# Reading an antibody interface with YerC/YecD, one mutation at a time

The starting design is an antibody Fv modelled against YerC/YecD, a TrpR-like protein from Bacillota. Residues are numbered sequentially along each chain shown, not by an antibody scheme.

Target sequence: MGKKIRTEAVDHLFDGILSLKTKEECYLFFEDVCTINELLSLSQRFEVAKMLMDKRTYLDISEKTGASTATISRVNRSLNYGNDGYEMVFQRLEEQKKESKE

Starting design: VH: EVQLLESGGGLVQPGGSLRLSCAASGFTFSEYIMSWVRQAPGKGLEWVSSIKPDGNVIYYADSVKGRFTISRDNSKNTLYLQMNSLRAEDTAVYYCARAVDGGNLRYSGMGVWGQGTTVTVSS VL: QAVLTQPASLSASPGASASLTCTLRSGVLNRYISVYWYQQKPGSPPQYLLRYQSDSDKQQGSGVPSRFSGSKDASANAGILLISGLQSEDEADYYCMIRYDLLHVFGGGTKLTVL

Co-folded model of the target and the binder:
Amino acid sequence: MGKKIRTEAVDHLFDGILSLKTKEECYLFFEDVCTINELLSLSQRFEVAKMLMDKRTYLDISEKTGASTATISRVNRSLNYGNDGYEMVFQRLEEQKKESKE
Amino acid sequence: EVQLLESGGGLVQPGGSLRLSCAASGFTFSEYIMSWVRQAPGKGLEWVSSIKPDGNVIYYADSVKGRFTISRDNSKNTLYLQMNSLRAEDTAVYYCARAVDGGNLRYSGMGVWGQGTTVTVSS
Amino acid sequence: QAVLTQPASLSASPGASASLTCTLRSGVLNRYISVYWYQQKPGSPPQYLLRYQSDSDKQQGSGVPSRFSGSKDASANAGILLISGLQSEDEADYYCMIRYDLLHVFGGGTKLTVL
Repeated sequence: MGKKIRTEAVDHLFDGILSLKTKEECYLFFEDVCTINELLSLSQRFEVAKMLMDKRTYLDISEKTGASTATISRVNRSLNYGNDGYEMVFQRLEEQKKESKE
Repeated sequence: EVQLLESGGGLVQPGGSLRLSCAASGFTFSEYIMSWVRQAPGKGLEWVSSIKPDGNVIYYADSVKGRFTISRDNSKNTLYLQMNSLRAEDTAVYYCARAVDGGNLRYSGMGVWGQGTTVTVSS
Repeated sequence: QAVLTQPASLSASPGASASLTCTLRSGVLNRYISVYWYQQKPGSPPQYLLRYQSDSDKQQGSGVPSRFSGSKDASANAGILLISGLQSEDEADYYCMIRYDLLHVFGGGTKLTVL
């Protein structure tokens, strides 16, 4: 491990991602950029993280998402020892729900 | 016994620089998230910055971003804060703090605090 | 708009209970938020009291008496520090803190007076 990922090319990709305005635009872009398996794998890890934050067991998570124990363990490590990406996004999503109801 | 001892505070003119140090003992320093928190005279607590055990992710309060740099030397069990372009508003007691749960970002709040070192920015 | 708001002061009698509130900006409080509490006496550094996220996810600081406890009041968008059996030594400034938007954010603090 140790490949550098903070490059000009990756910055440019994120400029593109940040330009997307709607869920439909995300589908259009990511379906072009990702293979089907790549996108489904991303969504699986996102759901695994959600369930881990809800304190669900690995068995429940595996049954619900189809994720392997290895995948669940890697997501849990990122959740606890990574960059706070999951927690940041899920907190923002919770805040958005409450704001739209008000 | 876990101990955190800050040093490097002093009197400095606006625009000047200081480097704070925090000597750590009584625990495995390299396993913990460390933070700087400051308190202006008669005011509340303000988080300044936190650093992961490996130094790869550094967080800063907006009030200090671009001027302050947090760093660590795990071989010396020492946390640092380089403060540049100091302003009167930076006058405070600066506390070194160790997180409650090692390197775990989900529970990264301050658990053990040092005694603080005083920085005064004045003409 | 401040992310956390604490009343500036609170008074209570010895032996009574004090309920210190940490009100979060609308929409910020949720089941993923841990609320940290700190005690600070004059001339001293802050001391960690406890963290509360839920009844199954909480932590008491080392040496902190069980008469200090945390909770959340969802209807009030607030974290709560309850101090029961108040003693004169509990007279101090109390701060709450949360992690919000990658930052650690402190409340303004409450001065608790025990009369």

The heavy chain sits against target residues L79 to D84, where a helix gives way to a loop, and also reaches target K55. The light chain lies along the target helix carrying M88 to K98 and forms salt bridges with target D54, K55, D84 and R92.

Each design below adds one mutation to the best so far, the incumbent, and is compared with it. The structures and every shift in binding are computed predictions, unconfirmed by measurement.

## Light-chain Y32N

Light-chain Y32 rests against target M53, F90 and E94 and hydrogen bonds to target D54. With asparagine here, the design ranks lower, and the start remains the incumbent. No reliable pose emerges, but asparagine is probably too short and polar to replace the ring's packing.

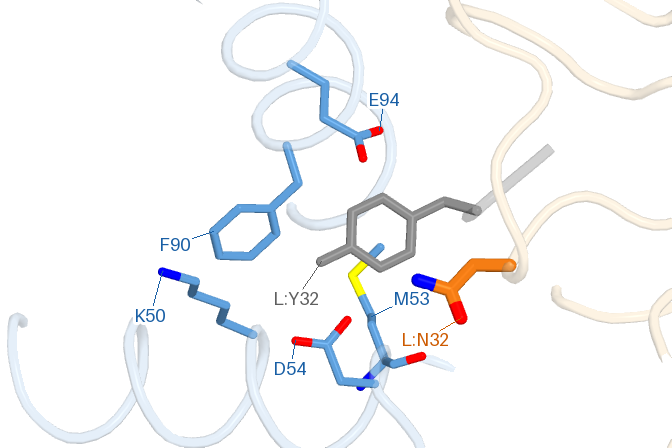
Light-chain Y32N, with the old side chain gray, the new one orange and target K50, M53, D54, F90 and E94 blue. Dashes in these pictures mark polar contacts in a single prediction; only those that persist from model to model count as bonds in the text.

## Light-chain V28T

Light-chain V28 only grazes target E95, and threonine swaps one of its methyl groups for a hydroxyl. The design is predicted to bind far better and becomes the incumbent.

The threonine lies against target E95 and K98, and its backbone hydrogen bonds to E95. A small polar residue plausibly settles more easily beside these charges. Across the interface, heavy-chain K52 gains a salt bridge to target D84 and a hydrogen bond to the target N80 backbone, so the benefit may extend beyond the mutated site.

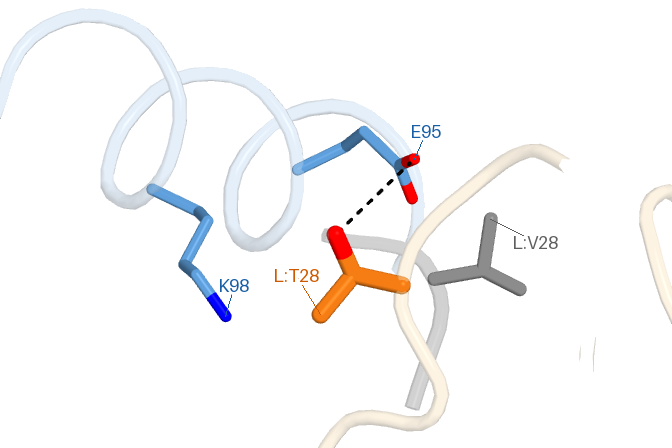
Light-chain V28T beside target E95 and K98.

## Light-chain T28I

Isoleucine replaces light-chain T28, which contacts target E95 and K98. This design ranks far lower. The backbone hydrogen bond disappears, leaving only a glancing contact with E95, as with valine. All three residues are beta-branched, which suggests that threonine's advantage comes from its polarity.

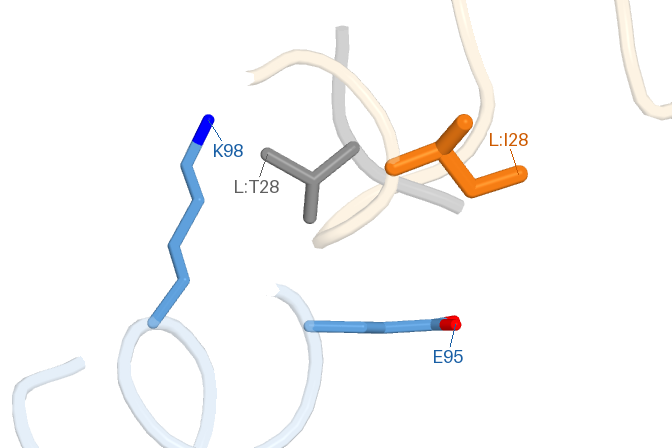
Light-chain T28I beside target E95 and K98.

## Light-chain N30Y

Light-chain N30 leans on target E94. Tyrosine in its place comes out far behind in the prediction. It still touches E94, so the local contacts do not explain the drop. The ring may shift the overall fit, since heavy-chain K52 and Y59 lose polar contacts around the target loop.

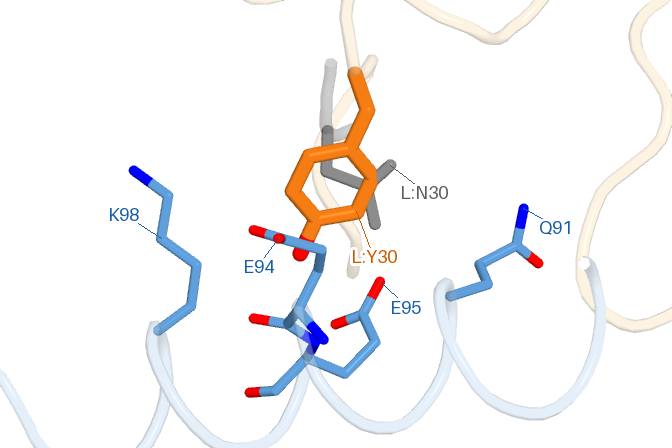
Light-chain N30Y with target Q91, E94, E95 and K98.

## Light-chain R99H

In the incumbent, light-chain R99 forms salt bridges with target D84 and E87. Histidine is predicted to destabilize the complex greatly. It loses these bridges and merely brushes target Q91. Shorter and mostly neutral, it likely lacks both the reach and the charge for this acidic patch.

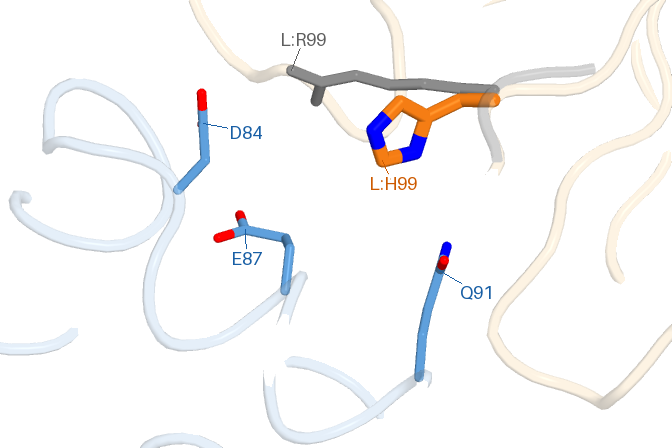
Light-chain R99H with target D84, E87 and Q91.

## Heavy-chain N56G

Heavy-chain N56, in CDR-H2, makes no lasting contact with the target. The glycine design ranks lower. Glycine makes none either, but nearby heavy-chain K52 loses its salt bridge to target D84. Added flexibility may unsettle the loop that positions this lysine.

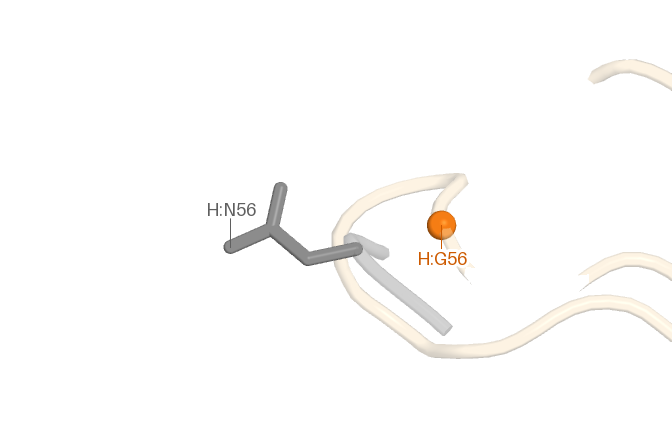
Heavy-chain N56G, with no target residue near enough to draw.

## Heavy-chain R106F

Heavy-chain R106, in CDR-H3, touches target M53 in the incumbent. Phenylalanine ranks about the same and is not carried forward. Its ring keeps the M53 contact and adds target L79 and N80, while heavy-chain K52 and L105 lose hydrogen bonds to N80. The gains and losses may cancel.

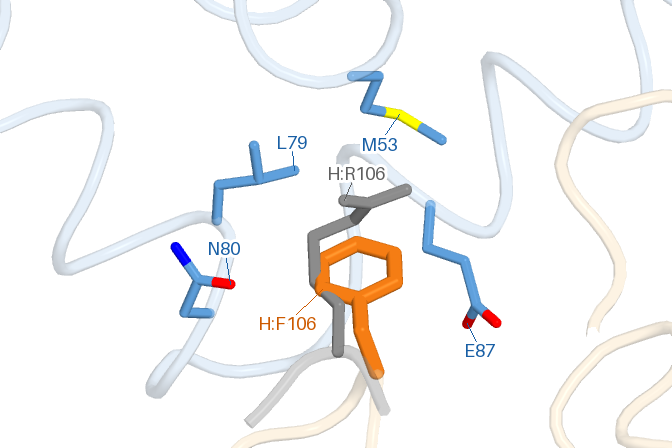
Heavy-chain R106F with target M53, L79, N80 and E87.

## Light-chain L102I

Light-chain L102 nestles against target D84 and M88. Its isomer, isoleucine, gives a design predicted to bind far worse. The new side chain has no consistent contact with the target. Shape is the likely cause, since branching closer to the backbone puts the same hydrophobic bulk in a different place.

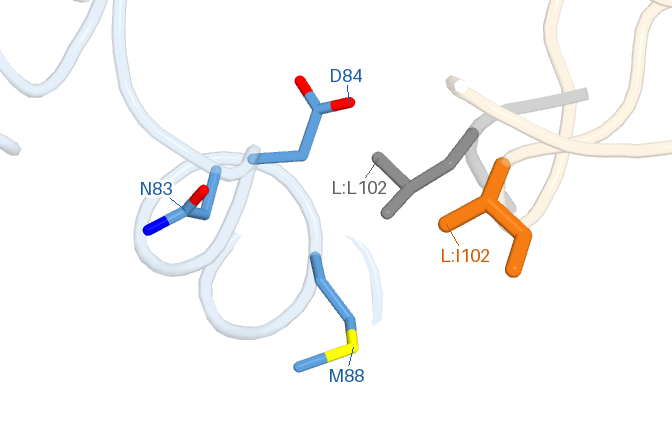
Light-chain L102I near target N83, D84 and M88.

## Light-chain R99Y

Tyrosine now replaces light-chain R99, the partner of target D84 and E87. The design ranks far lower. Its placement on the target is too uncertain to read contacts from, but, as with histidine, losing the positive charge is a plausible explanation.

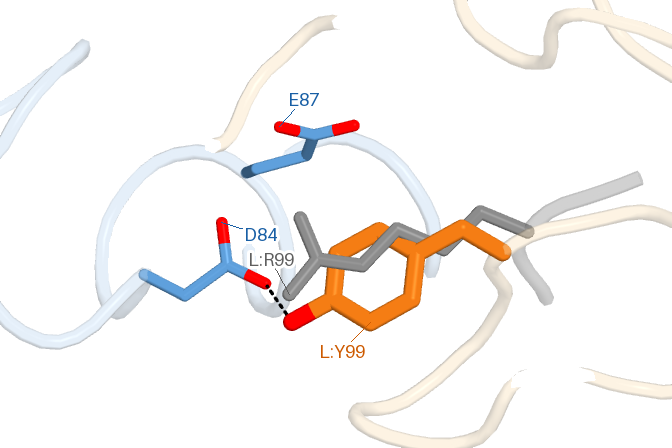
Light-chain R99Y with target D84 and E87.

## Light-chain T28H

Light-chain T28, which touches target K98 and bonds through its backbone to target E95, becomes histidine. The design comes out behind in the prediction, though by less than the isoleucine version. Histidine keeps the hydrogen bond and the K98 contact but no longer packs against E95. Its polarity seems to suit the site better than its bulk does.

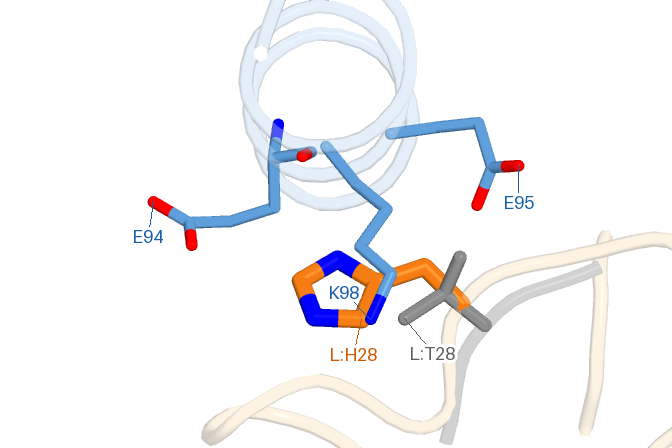
Light-chain T28H beside target E94, E95 and K98.

## Light-chain Y100K

Light-chain Y100, in CDR-L3, hydrogen bonds to target E95. Lysine here is predicted to stabilize the complex, and the mutation joins light-chain V28T in a new incumbent.

The contact with E95 becomes a salt bridge. A flexible, positively charged side chain is probably a better partner for this glutamate than a neutral hydroxyl on a rigid ring. The backbone of light-chain Y32 also gains a hydrogen bond to target Q91, which may contribute.

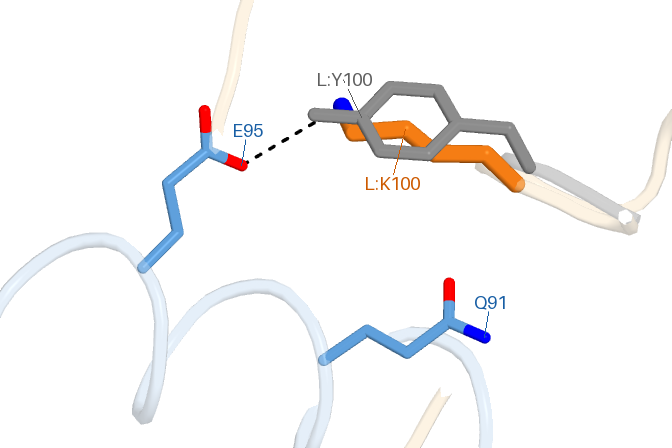
Light-chain Y100K with target Q91 and E95.

## Heavy-chain K52M

Heavy-chain K52 hydrogen bonds to the backbone of target N80 and G82, rests on Y81 and pairs with the charge of D84. The methionine design is predicted to bind far worse. Methionine holds no stable contact despite its similar shape, which points to lysine's charged amino group as the anchor.

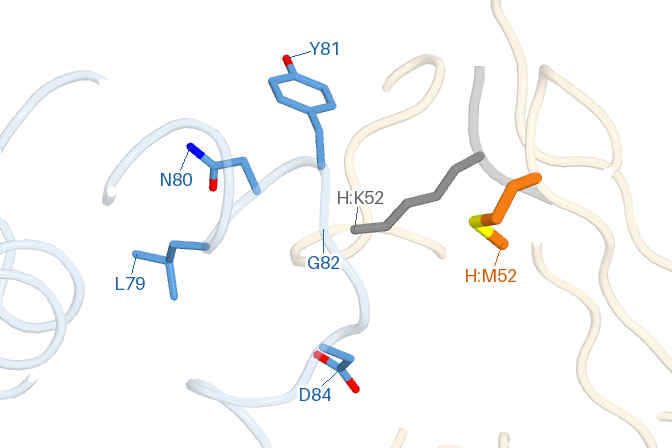
Heavy-chain K52M with target L79, N80, Y81, G82 and D84.

## Light-chain G27D

Light-chain G27 only skims target E95. With aspartate there, the design ranks far lower. The new side chain presses against E95, bringing negative charges together. Repulsion is the likely cost, perhaps along with the loss of glycine's backbone freedom.

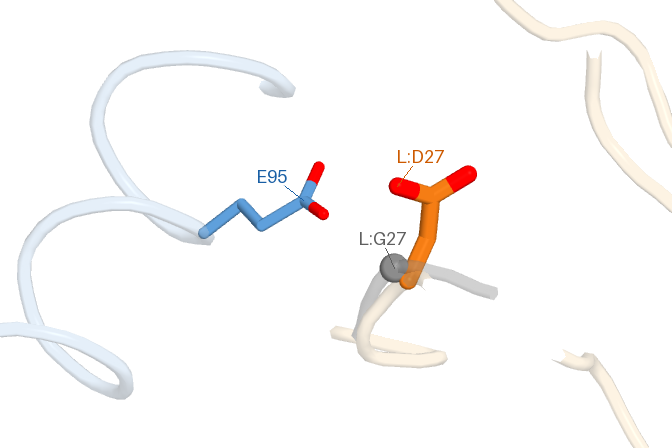
Light-chain G27D beside target E95.

## Light-chain T28L

Leucine takes the place of light-chain T28 against target E95 and K98. It comes out far behind in the prediction. Leucine still lies on E95 but loses the backbone hydrogen bond and the K98 contact. As with valine and isoleucine, a pure hydrocarbon appears poorly matched to this charged surface.

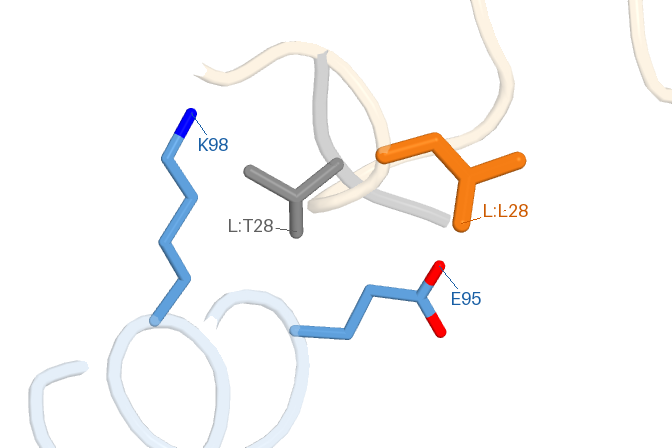
Light-chain T28L beside target E95 and K98.

## Heavy-chain Y107D

Heavy-chain Y107 makes only marginal contact with target K55 in the incumbent. Aspartate leaves predicted binding essentially unchanged, so tyrosine stays. The aspartate finds no regular partner, not even the oppositely charged K55. Apparently little is lost and little gained.

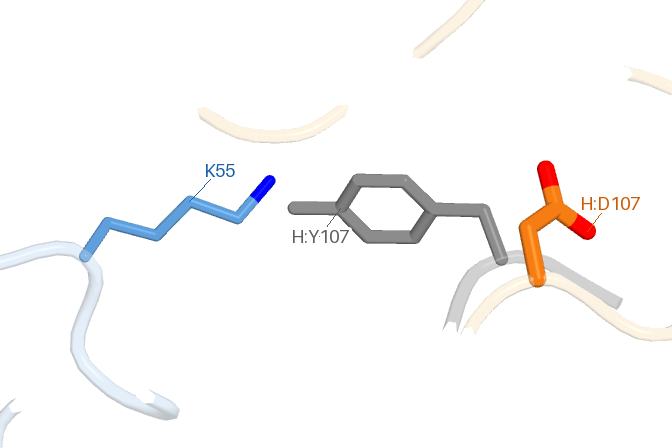
Heavy-chain Y107D near target K55.

## Heavy-chain K52W

Tryptophan replaces heavy-chain K52, which engages target N80, Y81, G82 and D84. The design ranks far lower. The ring makes only faint contact with G82 and D84. Like methionine, it cannot form the salt bridge, and extra bulk seems to be no substitute.

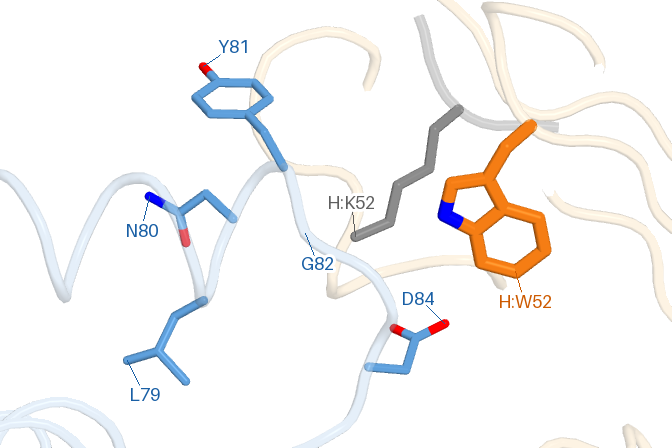
Heavy-chain K52W with target L79, N80, Y81, G82 and D84.

## Heavy-chain G103D

Heavy-chain G103, in CDR-H3, lightly touches target N80. The aspartate design comes out about level in the prediction, and the incumbent stands. Contact with N80 stays just as slight, suggesting that this position has room for a side chain but little to offer an acid.

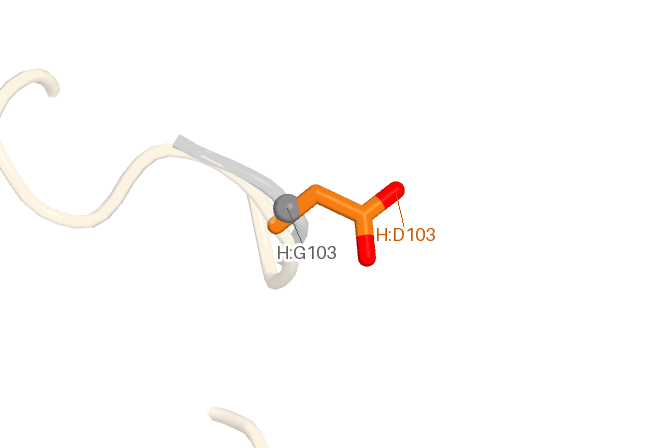
Heavy-chain G103D, with no target residue near enough to draw.

## The final design: light-chain V28T and Y100K

The best design in the series carries light-chain V28T and Y100K. It is predicted to bind far better than the start, and its interface is modelled with confidence.

Final design: VH: EVQLLESGGGLVQPGGSLRLSCAASGFTFSEYIMSWVRQAPGKGLEWVSSIKPDGNVIYYADSVKGRFTISRDNSKNTLYLQMNSLRAEDTAVYYCARAVDGGNLRYSGMGVWGQGTTVTVSS VL: QAVLTQPASLSASPGASASLTCTLRSGTLNRYISVYWYQQKPGSPPQYLLRYQSDSDKQQGSGVPSRFSGSKDASANAGILLISGLQSEDEADYYCMIRKDLLHVFGGGTKLTVL

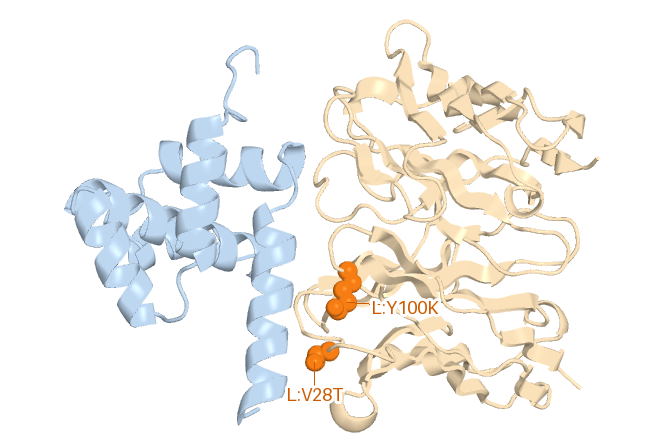
The final complex, with the target pale blue, the binder pale orange and light-chain T28 and K100 as orange spheres.

## What this target wants from a binder

The predictions favor long, positive side chains facing the target's acids: heavy-chain K52 at target D84 and the nearby backbone, light-chain R99 at target D84 and E87, and light-chain K100 at target E95. Light-chain D101 supplies the reverse pairing with target R92, though no mutation tests it.

They also favor particular shapes. Light-chain position 28 does best with small, polar threonine beside target E95 and K98. Light-chain Y32 lays an aromatic ring over target M53 and F90, and light-chain L102 reaches target M88 where isoleucine does not. Heavy-chain positions 103, 106 and 107 each tolerate the one substitution tried, without gain.

The changes to avoid, on these predictions, are removing the charge at heavy-chain 52 or light-chain 99, placing an aliphatic side chain at light-chain 28, and setting an acid at light-chain 27 next to target E95. Asparagine is also favored over tyrosine at light-chain 30 and over glycine at heavy-chain 56, where it may support the interface without directly gripping the target.